# A minibinder for a DUF4145 domain-containing protein

The target was a DUF4145 domain-containing protein from Pseudomonadota.

Target sequence: MGTTQGTTGTLSSVEPWKPKAVSIPTLVANISPSFSAISQQVEAAKSAGLDQLVGIGLRKALEFLVKDFAISGNREAADDIRSQTLSACINNYVLDENVKQCAARAAWLGNDETHYLRKWDTKDVEDLKVLVQLTTNWIDNVLLTRKYLAEMPKS

Starting binder sequence: YYHEETAALELAILALEALQAYDRGDDEAFERKYERVAEKAEEIVRGRGNREAYARAMFEKLERMFAKFGFPDDEEQLEELIRELREEIRAL

Backbone model:
């Protein structure tokens, strides 16, 4: 029988009490500490069964991720980027068409029923999580490519 | 005494305040409140001998409160729910 520390191999019948470590690529965490922090906090909210907070947390995570990515490649426009809507930032800075559609659908899903405190269902949360992960993976690939090309020797 | 119920109500209040900050578009308040929610959630489960049963009981309290009071449809209803939860804490 396990202890109060849930992480020690104790048998669990309910996933919410056992937060998982969130794997954020190093390059992504570097450009967006807010995305990294919110992603960890979403897992804590999930483990406590706070489904509404999981949804809005993922929506804010996507916003931090896209805006910080845009700023990482356009530092002189940082204030302008911060003032843009998420949809505008996706259109302007997420250049791969497939990932743009994923990010746009994730933004729409989290924002479409923006009436005060709408309930999120489990399917919406799962879809949003997948769309955020796909956007993260693409951004990581872009950042890694930028890093590799900048470090290539010239001869 | 009823420390577990107080903890559940405090977490519920923090969650509602984070939702309020989200709805207002107040990013700084949202980040502060959301961090507080995560910290409280981890604190609540860390100190319990049966974390799984405790987390489920806390979730069920939140669901019962929403069933009893309805999910807030506007900021006035949200503020009233927060006030009701604070009164329940005082009654403990």

All structures and binding effects here were computed, not observed.

## The binder's first two helices

The first step made two binder mutations, p.Tyr34Lys and p.Asp73Tyr. Tyr34 lay against target Ile38, Gln41, Val42, Leu53 and Gly57 and hydrogen-bonded to the Leu53 backbone, while Asp73 grazed target Tyr116. The variant was predicted to associate far less readily than the parent sequence, with no reliable pose. Lysine probably made a poor substitute for a ring on this largely nonpolar surface, although Tyr73 may have contributed.

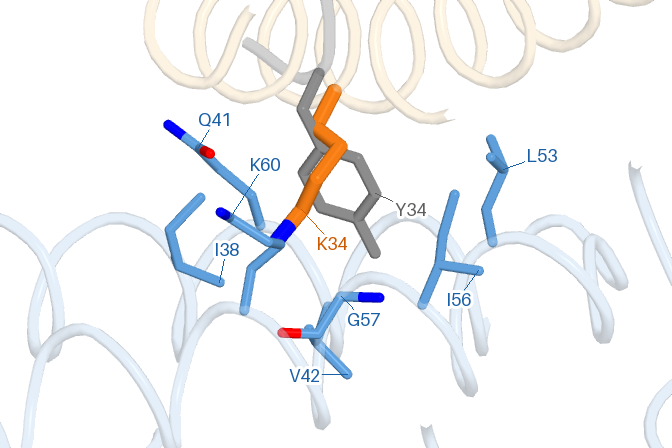
p.Tyr34Lys overlaid on the parent pose near target Ile38, Val42 and Leu53, with the old side chain gray, the new orange and target residues blue. Each close-up shows one of several predicted models, with close polar atoms joined by dashes; a bond that most other predictions lack is treated as absent in the text.

Next came p.Tyr22Gln and p.Phe30Met. Both original rings rested on target Ile56 and Lys60, and Tyr22 also reached Arg59. The change seemed to hurt predicted binding badly, leaving no dependable placement. Flexible side chains may have covered this patch less well than flat rings.

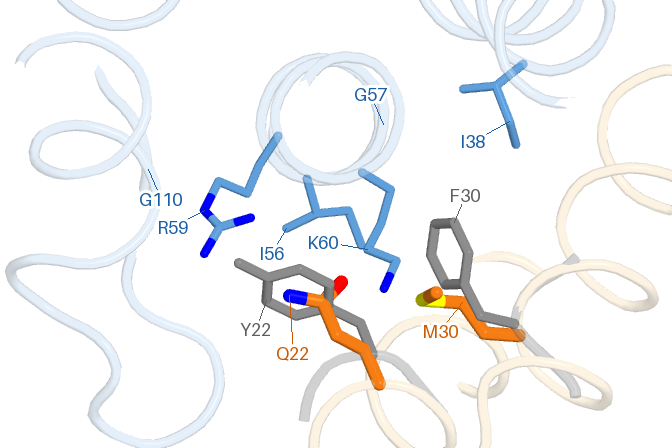
p.Tyr22Gln and p.Phe30Met overlaid on the parent pose near target Ile56, Arg59 and Lys60.

Step three paired p.Ala41Ile with p.Glu75Asp. Ala41 only skimmed target Ala44 and Ala48, and Glu75 leaned on target Tyr116. Introducing the pair was predicted to raise binding, and it became the parent sequence. The binder shifted, Asp75 made no lasting contact, and Ile41 met target Ala44, Ala45, Ala48 and Leu50. The larger hydrophobic side chain plausibly filled space that alanine had left open.

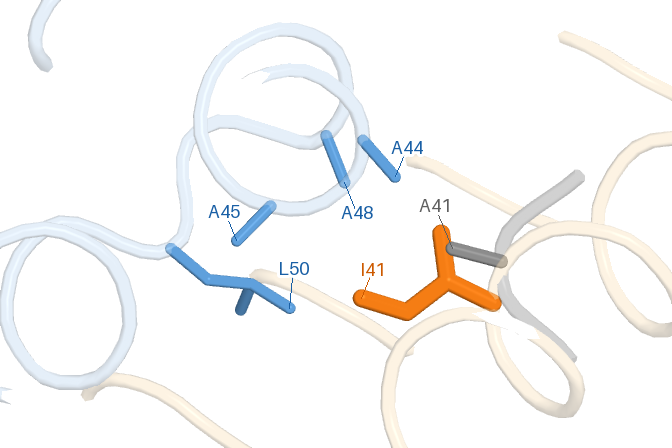
p.Ala41Ile beside target Ala44, Ala45, Ala48 and Leu50.

## The end of the third helix

In p.Ala67Met with p.Gly70Leu, the outgoing Ala67 brushed target Lys119, and Gly70 had no regular partner. The variant was expected to associate much less readily, and could not be placed with confidence. The old contacts did not explain this; added bulk or the loss of a flexible loop glycine might.

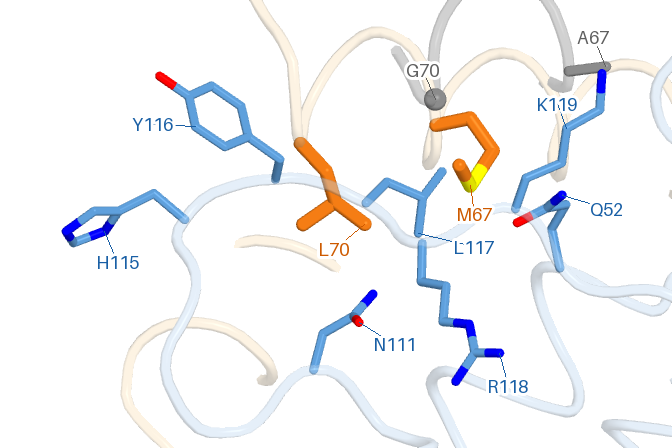
p.Ala67Met and p.Gly70Leu overlaid on the parent pose near target Gln52, Leu117 and Lys119.

## Around target Lys60 and Trp17

Step five combined p.Asp27Thr and p.Glu52Phe. Asp27 formed a salt bridge with target Lys60, touched Phe64 and sat near the target's like-charged Glu63. Binder Glu52 lay on target Trp17. The change seemed to do essentially nothing to predicted binding, so the parent sequence stayed. Thr27 hydrogen-bonded to Lys60 and kept Phe64, while Phe52 touched target Trp17 and Ala48. Relief from repulsion may have offset the lost salt bridge.

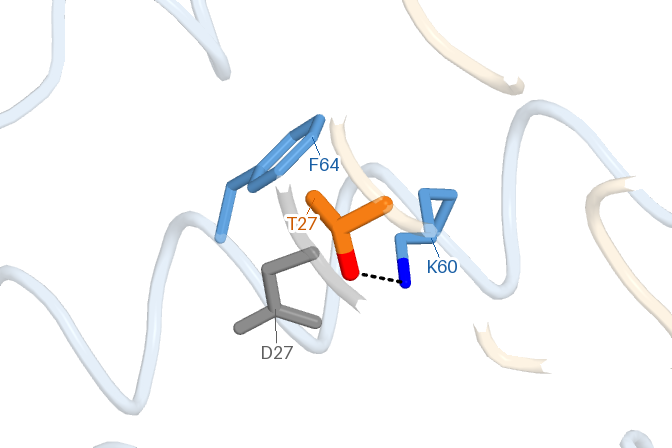
p.Asp27Thr beside target Lys60 and Phe64.

Then came p.Leu19Asp and p.Val45Glu. Leu19 contacted target Ile56 and Leu117, and Val45 contacted target Trp17. Introducing both was predicted to leave binding about intact, and neither was kept. In a shifted pose, Asp19 only grazed target Ile56 and His115, while Glu45 hydrogen-bonded to target Ser47. New contacts may have compensated for the lost hydrophobic packing.

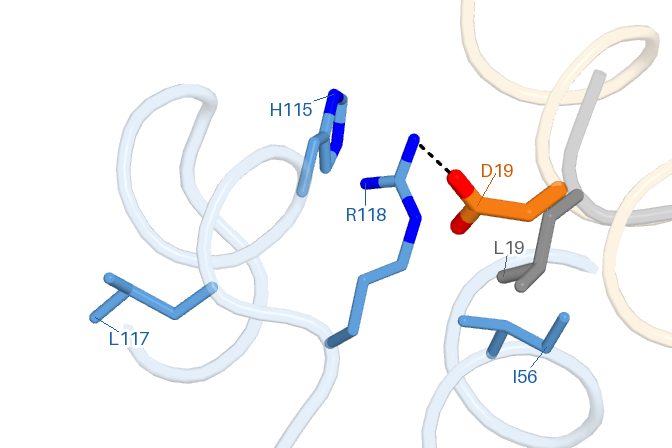
p.Leu19Asp near target Ile56, His115 and Leu117.

## The second helix and the loop after the third

Step seven brought p.Glu35Ala and p.Pro72Leu. Glu35 hardly reached target Gln41, and Pro72 had no consistent contact. The variant was predicted to associate far more readily and became the parent sequence. Neither new residue gained a partner, but binder Glu63 now hydrogen-bonded to target Gln52, Ala67 also met Gln52, and Asp73 settled against target Tyr116. The effect was probably indirect, perhaps through alanine's preference for helices or a loop freed from proline.

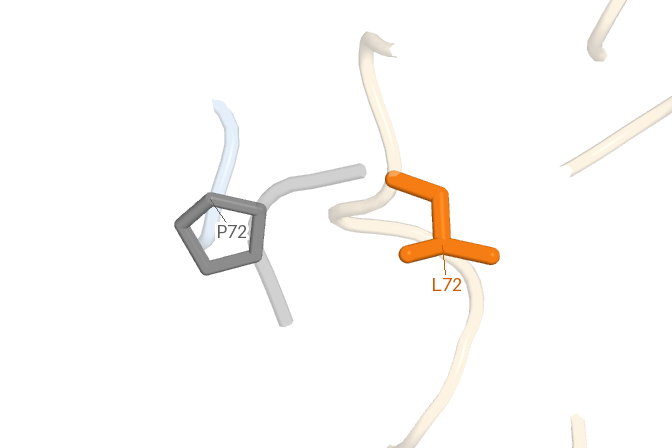
p.Pro72Leu, with the earlier binder overlaid on the new pose and no target residue close enough to draw.

The following step joined p.Phe30Tyr to p.Arg56Lys. Phe30 lay against target Ile38, Ile56 and Lys60, and Arg56 against target Trp17. The change seemed to hurt severely in the prediction. The binder moved, Tyr30 held only Lys60, and Lys56 lost Trp17. A hydroxyl may have fitted poorly among the isoleucines, and lysine lacked arginine's flat group for lying on a ring.

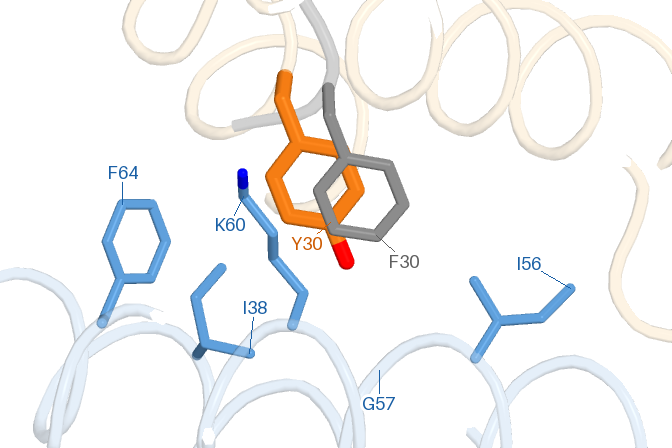
p.Phe30Tyr near target Ile38, Ile56 and Lys60.

## Near target Ser34, Gln52 and Leu53

Step nine made p.Glu31Gly and p.Glu63Ala. Glu31 hydrogen-bonded to target Ser34 and touched Phe64. Binder Glu63 touched target Leu50 and Asp51, despite Asp51's matching charge, and hydrogen-bonded to the Gln52 side chain and the backbone of Asp51 and Gln52. Introducing these mutations was predicted to lower binding. Gly31 lost its partners, and Ala63 merely brushed target Gly49 and Leu50. The missing hydrogen bonds were a likely cause.

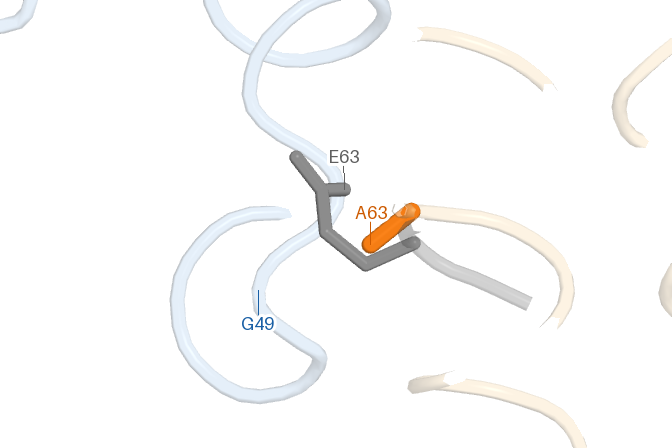
p.Glu63Ala near target Gly49, with the earlier binder overlaid on the new pose.

Next, p.Glu31Asp and p.Glu42Asp shortened the partner of target Ser34 and Phe64 and a residue that skimmed target Ala44. The variant was expected to associate far less readily. Asp31 lost the hydrogen bond, Asp42 had no stable contact, and binder Ile41 left target Ala45 and Leu50 while gaining Ala48. Shorter reach probably mattered, but did not explain why this pair fared worse than the one containing Gly31.

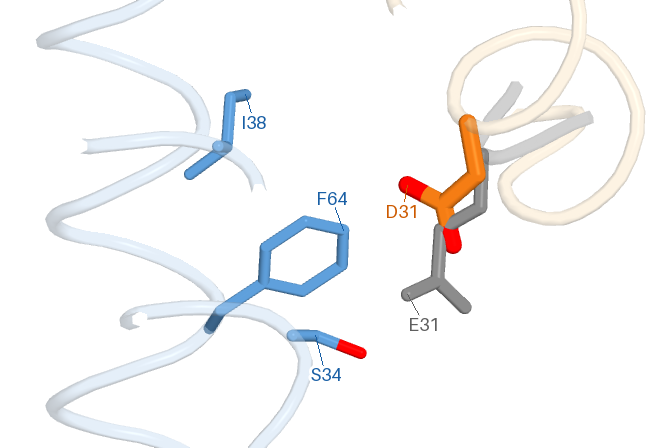
p.Glu31Asp near target Ser34, Ile38 and Phe64.

Step eleven tried p.Tyr34His and p.Asp73Lys. Tyr34 still occupied its site around target Val42 and Leu53, and Asp73 rested on target Tyr116. The change seemed to hurt modelled binding greatly, and no trustworthy pose emerged. Histidine, like lysine earlier, probably could not reproduce tyrosine's packing and backbone hydrogen bond, though position 73 had changed both times.

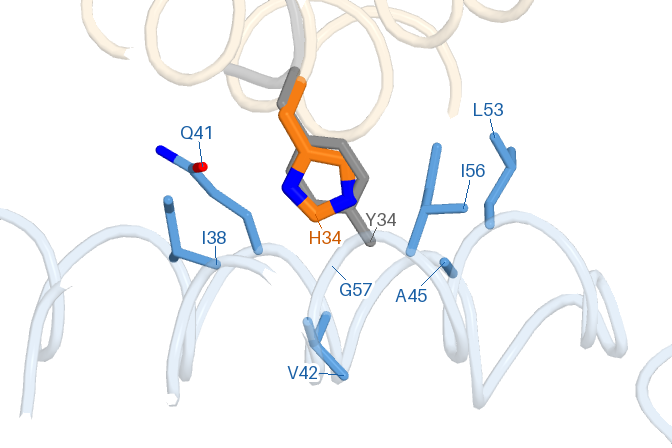
p.Tyr34His overlaid on the parent pose near target Ile38, Val42 and Leu53.

The pair p.Glu63Arg and p.Asp73Ser replaced the residues holding target Asp51, Gln52 and Tyr116. Introducing it was predicted to reduce binding. Arg63 hydrogen-bonded to the backbone of target Ala48 and Gly49 instead, Ser73 barely reached Tyr116, and binder Phe66 and Ala67 lost Gln52. Arginine formed no salt bridge with Asp51, and presumably could not accept the backbone hydrogen bonds that glutamate had.

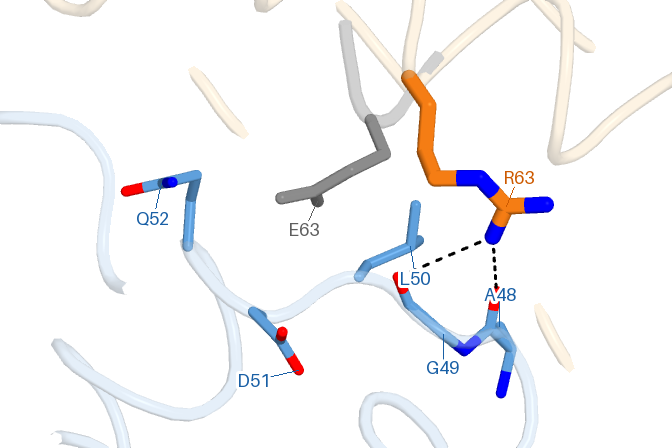
p.Glu63Arg near target Ala48, Gly49, Asp51 and Gln52.

Step thirteen combined p.Glu52Met, at a contact with target Trp17, and p.Glu63Tyr, at the hydrogen bonds to target Asp51 and Gln52. The variant was computed to associate less readily. The pose moved, Met52 turned to target Ala48 and Leu50, and Tyr63 touched Gln52 without hydrogen bonding. Packing apparently could not replace glutamate's polar network.

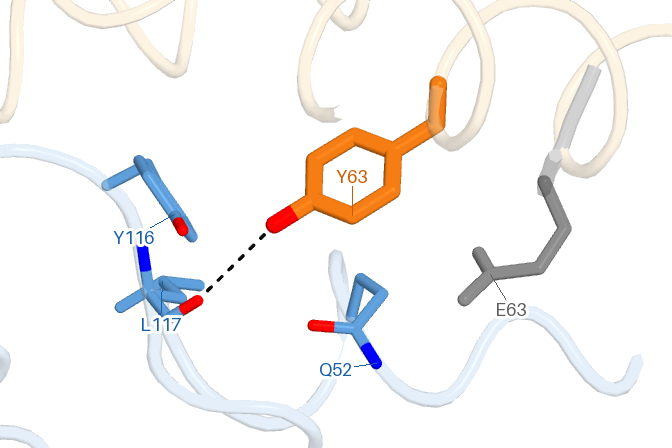
p.Glu63Tyr with target Gln52, Tyr116 and Leu117, the earlier binder overlaid on the new pose.

Then came p.Phe66Leu and p.Asp73Asn. Phe66 covered target Leu50, Gln52 and Leu53, while Asp73 leaned on target Tyr116. The change seemed to help predicted binding and gave a new parent sequence. Leu66 kept Gln52 and Leu53, binder Leu62 took up Leu50, and Asn73 added a hydrogen bond to Tyr116. Either a better fit or that bond could have been responsible.

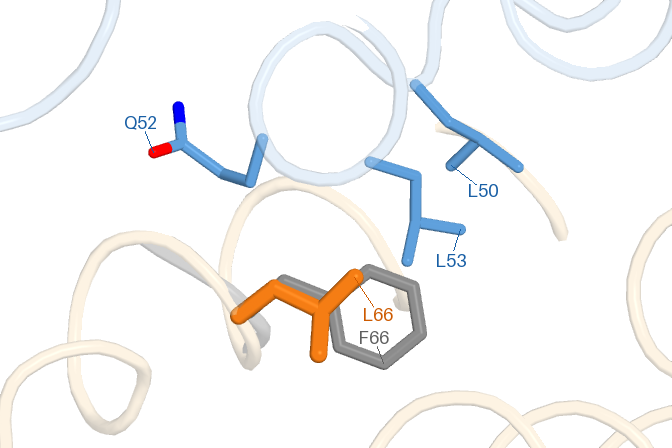
p.Phe66Leu beside target Leu50, Gln52 and Leu53.

## Near target Arg59 and Leu117

Step fifteen made p.Tyr22Asp and p.Phe71Pro. Tyr22 lay on target Ile56, Arg59 and Lys60 and hydrogen-bonded to the Gly110 backbone, while Phe71 touched target Leu117. Introducing them was predicted to lower binding sharply. In a displaced pose, Asp22 formed salt bridges with Arg59 and Lys60 but approached the target's negative Glu63, and Pro71 met target His115. The salt bridges apparently could not make up for the lost rings.

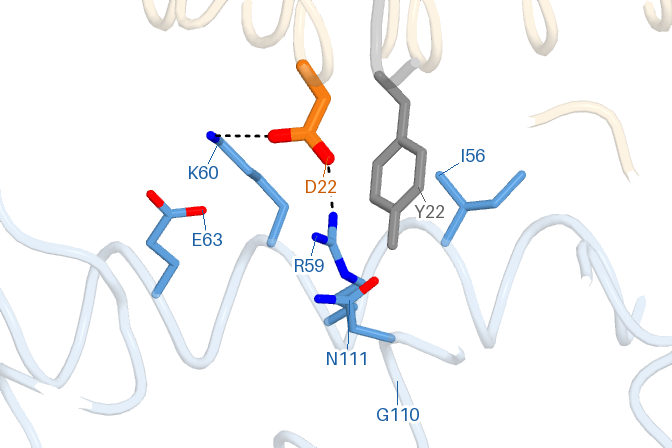
p.Tyr22Asp near target Ile56, Arg59, Lys60 and Glu63.

## The whole interface

The best design carried p.Glu35Ala, p.Ala41Ile, p.Phe66Leu, p.Pro72Leu, p.Asp73Asn and p.Glu75Asp. It had a confidently modelled interface and was predicted to bind far better than the start.

Its sequence: YYHEETAALELAILALEALQAYDRGDDEAFERKYARVAEKIEEIVRGRGNREAYARAMFEKLERMLAKFGFLNDDEQLEELIRELREEIRAL

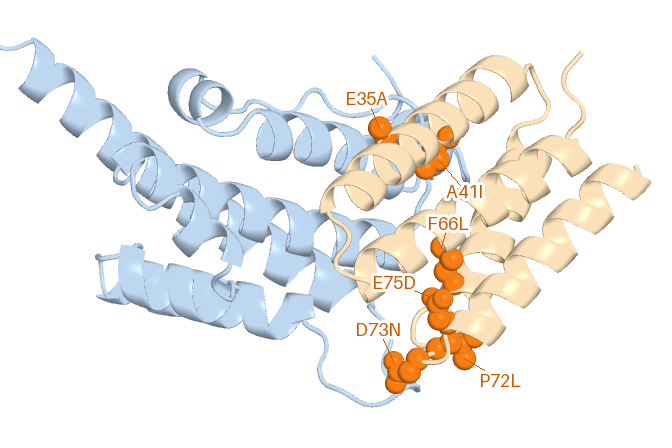
The final complex, with the target pale blue, the binder pale orange and mutated side chains as orange spheres.

Because mutations came in pairs, each position's role remained an inference. The predictions favored aromatic binder residues at the center: Tyr34 against target Val42 and Leu53, and Tyr22 and Phe30 over target Ile56 and Lys60. They favored aliphatic Ile41 and Leu66 around target Ala45, Leu50 and Leu53, with binder Arg56 on target Trp17. The preferred polar contacts were binder Glu31 to target Ser34, Glu63 to target Asp51 and Gln52, and Asn73 to target Tyr116. Binder positions 19, 27, 45 and 52 appeared more tolerant.

The predictions argued against replacing the central rings, even for salt bridges, against shortening binder Glu31 or replacing binder Glu63, and against enlarging binder Ala67 and Gly70 together.